# Designing a minibinder for a DUF1330 protein

The target is a DUF1330 domain-containing protein from Hyphomicrobiales.

Target sequence: MTRYLIQILLPLSDNDGQPFAQTEYARVRDELTGRFGGMTAFTRGPAEGFWKEKADTVRDDIVVFEVMGPDLDPGWWGRYRRTLEERFRQESIVVRAQEIRLL

Starting binder sequence: GEEERRRRLERIAAEAQRLVDRRFFGYLERVARSASEGALFAAALDILSPLLDRAGVSDDEAIEVLRAIAEKLPEYRRRFEEYRRRRQ

Every structure here is a computed model of target and binder, and every binding outcome is a prediction rather than a measurement.

## Helix 2 and its neighbors

Q: The starting design is the first reference, the best design so far against which a variant is judged. Binder L52, on helix 2, rests against target R79, while binder K72, on helix 3, has no stable target contact. What does L52F/K72R do?

A: Predicted affinity increases greatly, and this variant becomes the reference. F52 still lies against target R79, and R72 makes no lasting contact. Binder S49 gains a backbone hydrogen bond to target R79, and binder I63 now reaches target E86. The aromatic ring may support the arginine better, though the two substitutions are not tested separately.

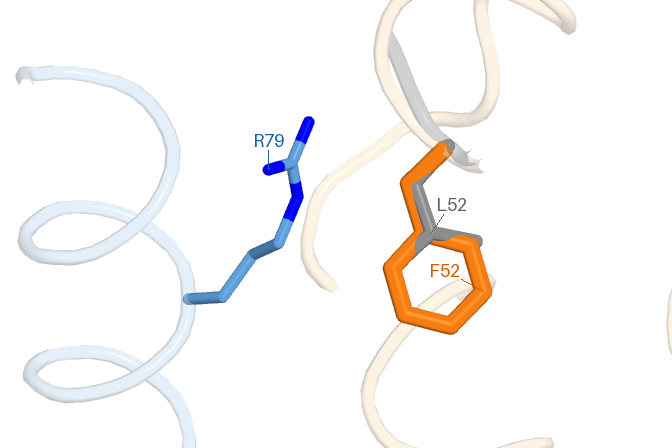
L52F beside target R79, with the old side chain in gray, the new one in orange and the target residue in blue. Dashes in these pictures mark polar contacts in a single prediction; only those that persist from model to model count as bonds in the text.

Q: Binder S36, in a loop, grazes target D30, and F41 on helix 2 nestles against target E31, Y80 and T83. How does S36F/F41R fare?

A: It is expected to reduce affinity sharply. No reliable binding pose emerges. Arginine may be a poor replacement for a ring that fits against tyrosine, or the bulkier loop residue may interfere.

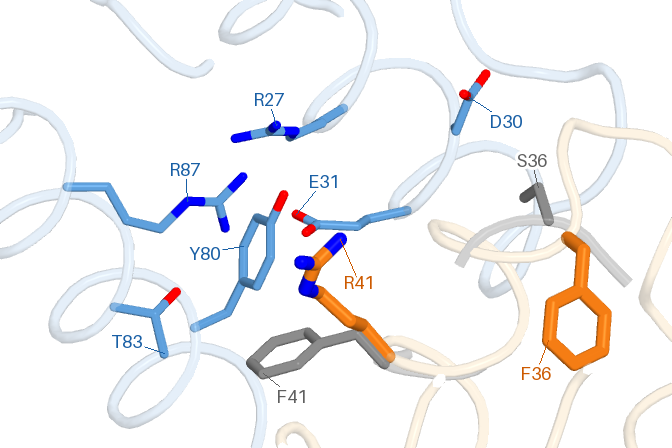
S36F/F41R with target R27, D30, E31, Y80, T83 and R87.

Q: Binder D46, on helix 2, forms a salt bridge with target R35 but also lies near the like-charged target D73. Binder R33, in the loop, has no steady partner. What follows from R33L/D46M?

A: Predicted affinity decreases steeply, and the binder cannot be placed with confidence. Methionine removes both a possible repulsion and a salt bridge. The bridge may matter more, although R33L could contribute.

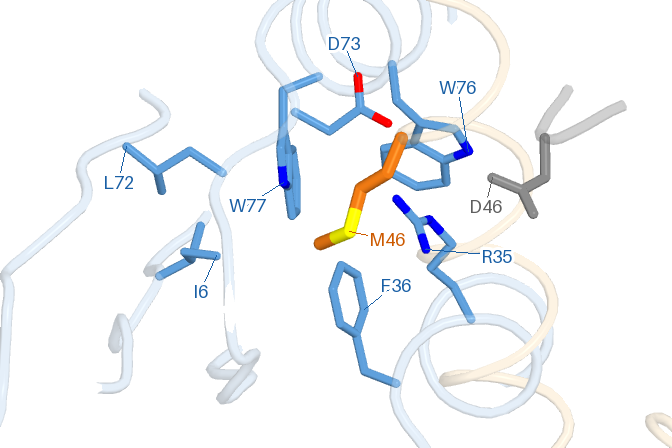
D46M overlaid on the reference pose, among target residues including R35, D73 and W76.

Q: Binder F41 sits against target E31, Y80 and T83, and S49, farther along helix 2, hydrogen-bonds to target R79. Does F41Y/S49D help or hurt?

A: It is expected to hurt considerably. Y41 gains a hydrogen bond to target T83 but loses contact with target Y80. D49 forms a salt bridge with target R79 and touches target W76, yet lies close to target D73. Lost aromatic packing and charge repulsion plausibly outweigh the new polar bonds.

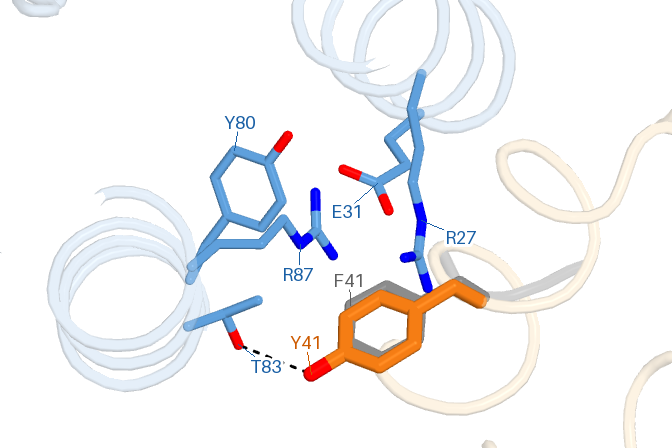
F41Y with target R27, E31, Y80, T83 and R87.

Q: Binder G38, early in helix 2, only brushes target R27, D30 and E31, while binder D46 pairs with target R35. What happens with G38W/D46K?

A: A large loss of affinity is predicted, and the complex has no dependable arrangement. Lysine would put a positive charge beside target R35, and tryptophan may need room that the glycine position lacks.

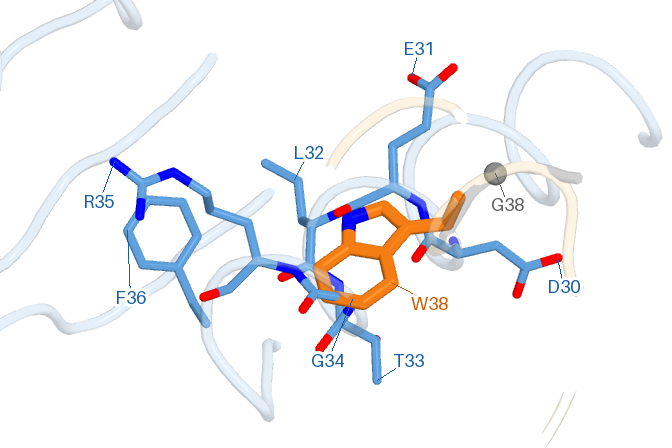
G38W superimposed on the reference pose, beside target residues D30 through F36.

Q: Binder D60, on helix 3, leans on target R82 and forms a salt bridge with it. Binder F41 meets target E31, Y80 and T83. What is the effect of F41K/D60P?

A: This pair is expected to reduce affinity greatly, and the pose becomes uncertain. Lysine could in principle pair with target E31, but it lacks a broad ring. Proline removes a negative charge and may distort the helix, so either substitution could be responsible.

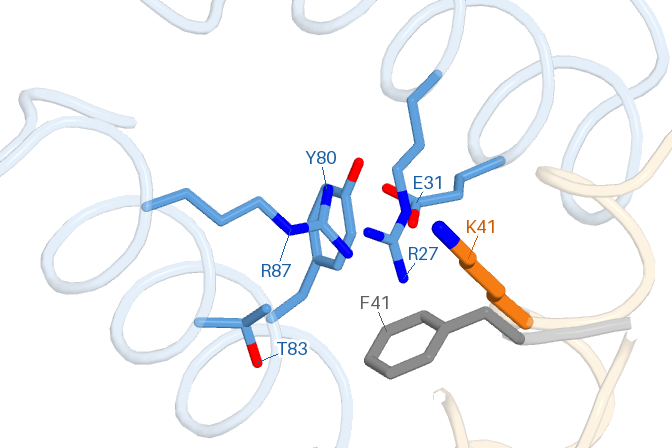
F41K placed on the reference pose, near target residues including E31, Y80 and T83.

Q: On helix 2, binder L45 fits against target W76, R79 and Y80, next to the bridge between binder D46 and target R35. How does L45V/D46Q compare with the reference?

A: Its predicted affinity is far lower, with no trustworthy pose to inspect. Valine is shorter than leucine and less suited to a helix, so it may fill this largely aromatic patch poorly. Glutamine can hydrogen-bond but cannot supply aspartate's charge.

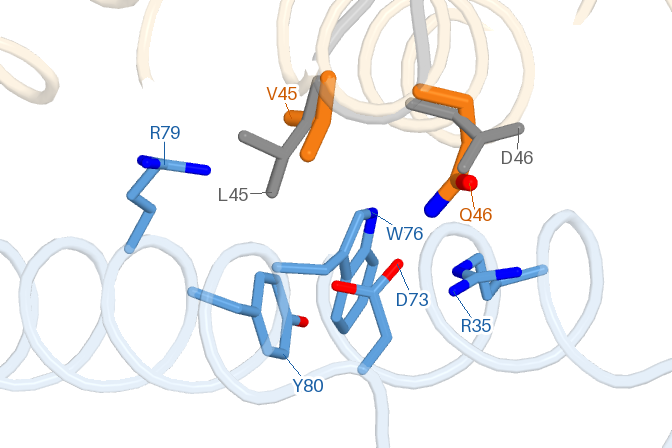
L45V/D46Q overlaid on the reference pose, with target R35, D73, W76, R79 and Y80.

## Helix 3 and the target's R79–E86 stretch

Q: Binder A70, on helix 3, makes no regular target contact, whereas F41 touches target E31, Y80 and T83. What does F41V/A70Q do?

A: Predicted affinity decreases markedly, and the binder's placement is unresolved. Valine is hydrophobic but may be too small to span the surface that phenylalanine covers. An indirect effect of A70Q remains possible.

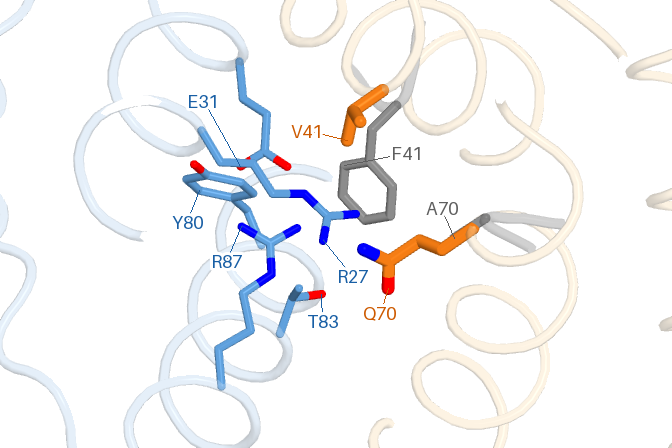
F41V/A70Q on the reference pose, with target R27, E31, Y80, T83 and R87.

Q: Binder D53 on helix 2 forms a salt bridge with target R79, as binder R67 on helix 3 does with target E86. What comes of D53S/R67M?

A: The variant is expected to reduce affinity. S53 holds target R79 through a hydrogen bond, M67 has no stable partner, and binder D60 loses its packing against target R82. Neutral side chains seem not to make up for the lost charge pairs.

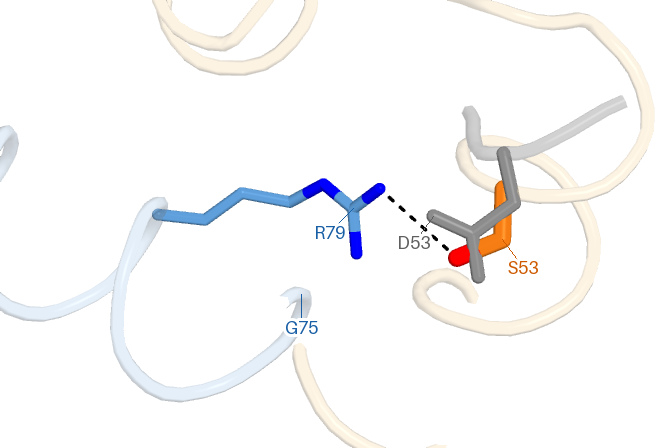
D53S with target G75 and R79.

Q: Binder A62, on helix 3, tucks against target R79, and binder D46 pairs with target R35. How does D46Y/A62I turn out?

A: It is expected to hurt badly, and no convincing pose is found. Tyrosine gives up the salt bridge, while branched isoleucine may crowd target R79 where alanine fits.

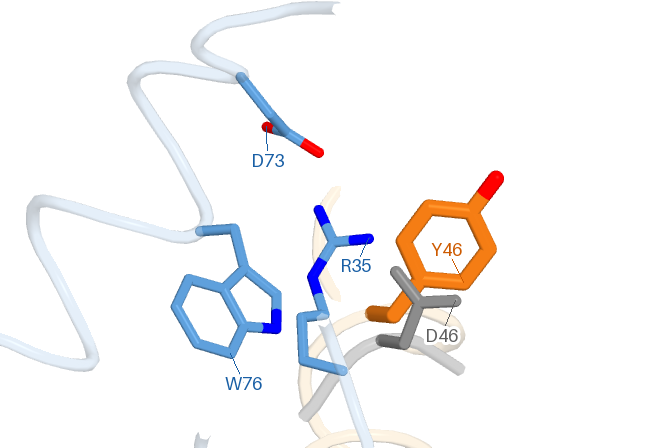
D46Y superimposed on the reference pose, beside target R35, D73 and W76.

Q: Binder I63, on helix 3, contacts target R82, T83 and E86. Binder S36 skims target D30, and G26, on helix 1, has no steady target contact. What is predicted for G26P/S36T/I63A?

A: A steep decrease in affinity is predicted. With three substitutions and no reliable pose, the contacts cannot identify the cause.

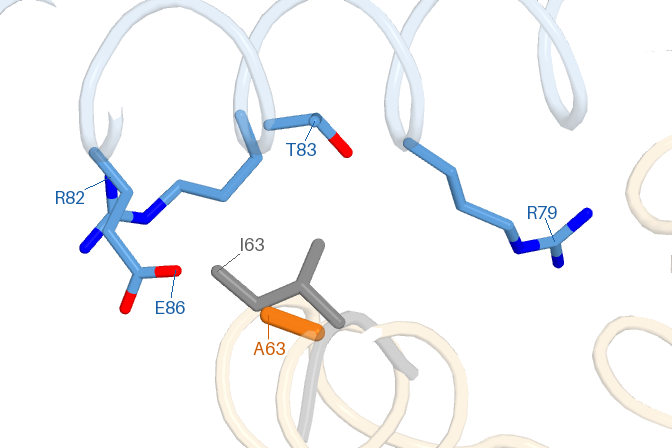
I63A overlaid on the reference pose, with target R79, R82, T83 and E86.

Q: Binder A55, on helix 2, has no lasting target contact. As before, binder S36 lies near target D30 and binder I63 against target R82, T83 and E86. What about S36T/A55L/I63A?

A: Predicted affinity again decreases greatly, and the pose is again uncertain. This variant shares S36T/I63A with the previous one, which casts suspicion on that pair without separating its members.

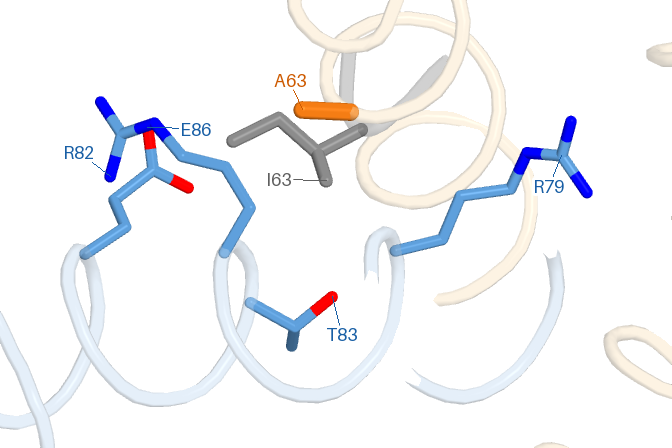
I63A from this variant on the reference pose, beside target R79, R82, T83 and E86.

Q: Binder F41 covers target E31, Y80 and T83, while binder D46 and D60 pair with target R35 and R82, respectively. How does F41I/D46K/D60E fare?

A: It is expected to reduce affinity severely, and no well-defined complex emerges. D60E preserves charge, so the likelier causes are the missing ring and the charge reversal facing target R35.

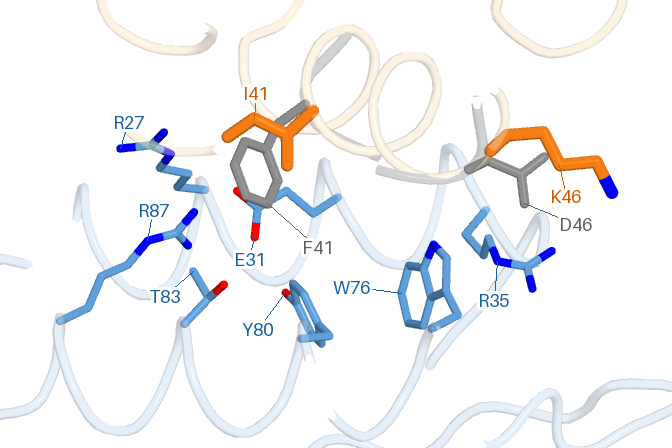
F41I/D46K placed on the reference pose, with target residues including E31, R35, W76, Y80 and T83.

## Helix 1 and the margins of the interface

Q: Binder F24 and V31, on helix 1, make no stable target contacts, and binder I63 lies against target R82, T83 and E86. What does F24L/V31T/I63A do?

A: It is expected to enhance affinity, and all three substitutions enter the reference. A63 touches only target R82, and L24 and T31 still lack steady contacts. Binder R33 now rests against target G34 and R35, despite the like charge of the latter. The helix 1 changes may reposition the loop. The large side chain at binder position 63 appears dispensable in this setting, though I63A itself is not shown to help.

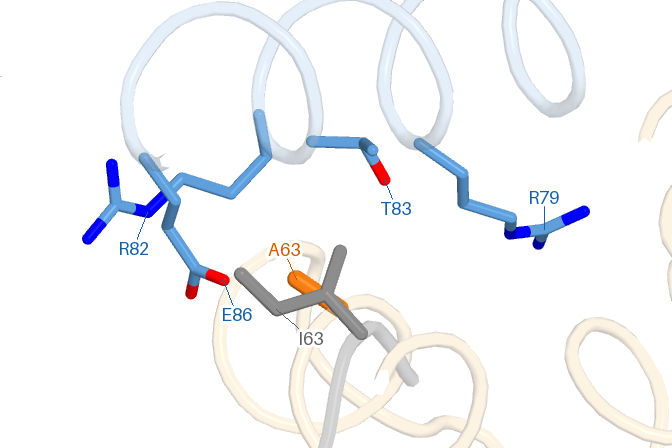
I63A with target R79, R82, T83 and E86.

Q: Neither G26 on the binder's helix 1 nor A55 on its helix 2 consistently touches the target. What is the effect of G26P/A55L?

A: Predicted affinity increases, making this the new reference. Neither new residue engages the target, but binder D59 gains packing against target R79, and binder R33 loses it against target G34. The contacts offer little explanation, so the effect may come through the binder's own shape. Both substitutions appeared earlier alongside S36T/I63A. That leaves S36T as the main suspect in those losses, although the binder then also lacked F24L/V31T.

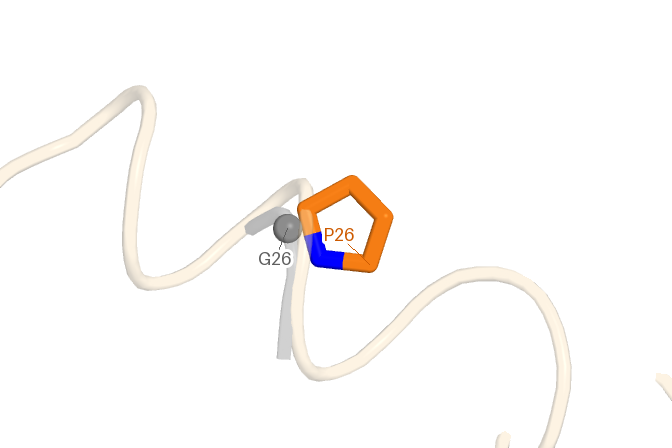
G26P, with no target residue near enough to be drawn.

## Helices 2 and 3 against the target's arginines

Q: Binder F41 now contacts target E31 and Y80. Binder D59, on helix 3, lies against target G78, R79 and R82 and forms a salt bridge with target R81. Does F41L/D59S help or hurt?

A: It is expected to hurt substantially, and the binder has no dependable placement. Leucine may not reproduce the ring's flat packing surface, and serine cannot form the salt bridge. Their shares of the loss are unknown.

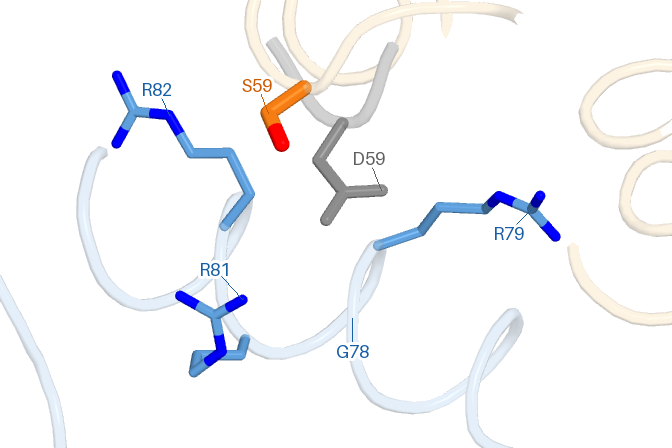
D59S overlaid on the reference pose, with target G78, R79, R81 and R82.

Q: On helix 2, binder A39 lightly touches target D30 and G34, and binder F52 lies against target R79. What happens with A39G/F52L?

A: Predicted affinity decreases sharply. The pose shifts, and neither G39 nor L52 holds a target contact. Binder R33 loses its packing against target R35, binder L45 parts from target Y80, and binder S49 loses its backbone hydrogen bond to target R79. That bond appeared when F52 came in, which suggests the ring helps position the arginine. Glycine may also loosen the helix.

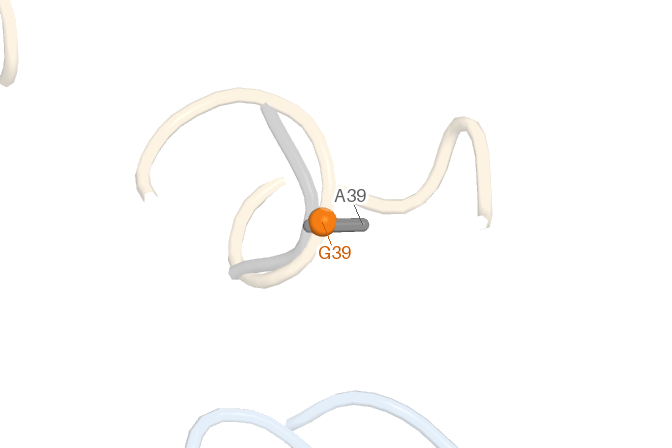
A39G with the old binder laid onto the new pose, and no target residue close enough to draw.

Q: Binder D46 now packs and pairs with target R35 and hydrogen-bonds to target W76. Binder D59 bridges to target R81 while touching target G78, R79 and R82. How does D46I/D59Q compare?

A: It is expected to reduce affinity greatly, so the reference stands. No reliable pose is obtained. Both substitutions remove a negative charge facing a target arginine, which probably accounts for the loss.

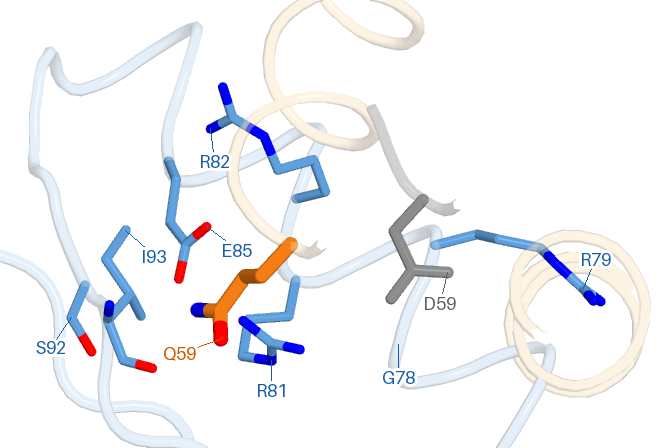
D59Q on the reference pose, among target residues including G78, R79, R81 and R82.

## The whole interface

The best design overall carries F24L/G26P/V31T/L52F/A55L/I63A/K72R. Its predicted affinity is far higher than that of the starting design, and its interface is modeled with confidence.

Final binder sequence: GEEERRRRLERIAAEAQRLVDRRLFPYLERTARSASEGALFAAALDILSPLFDRLGVSDDEAAEVLRAIAERLPEYRRRFEEYRRRRQ

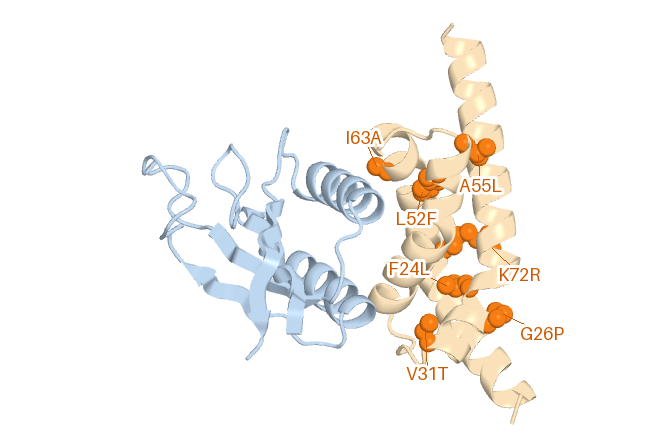
The final complex, with the target in pale blue, the binder in pale orange and the side chains that differ from the start as orange spheres.

The predictions favor a hydrophobic face on the binder's helix 2: phenylalanine at 41 against target E31 and Y80, leucine at 45 against target W76, R79 and Y80, and phenylalanine at 52 against target R79. Small residues complete the fit, with binder S49 hydrogen-bonding to target R79 and binder A42, A62 and A63 touching target R35, R79 and R82, respectively.

Around this face, they favor complementary charges. Binder D46, D53, D59 and D60 pair with target R35, R79, R81 and R82, in that order, and binder R67 pairs with target E86. Positions without direct contacts are also worth varying, since they may adjust how the binder sits.

The predictions argue against replacing binder F41 or D46, shrinking L45 or F52, neutralizing the salt bridges, or adding a negative charge near target D73. Changes to binder S36, glycine at 39, and added bulk at 38 or 62 also call for caution. Every variant combines substitutions, so these lessons are firmest at binder positions 41 and 46, where many different replacements all accompany large predicted losses.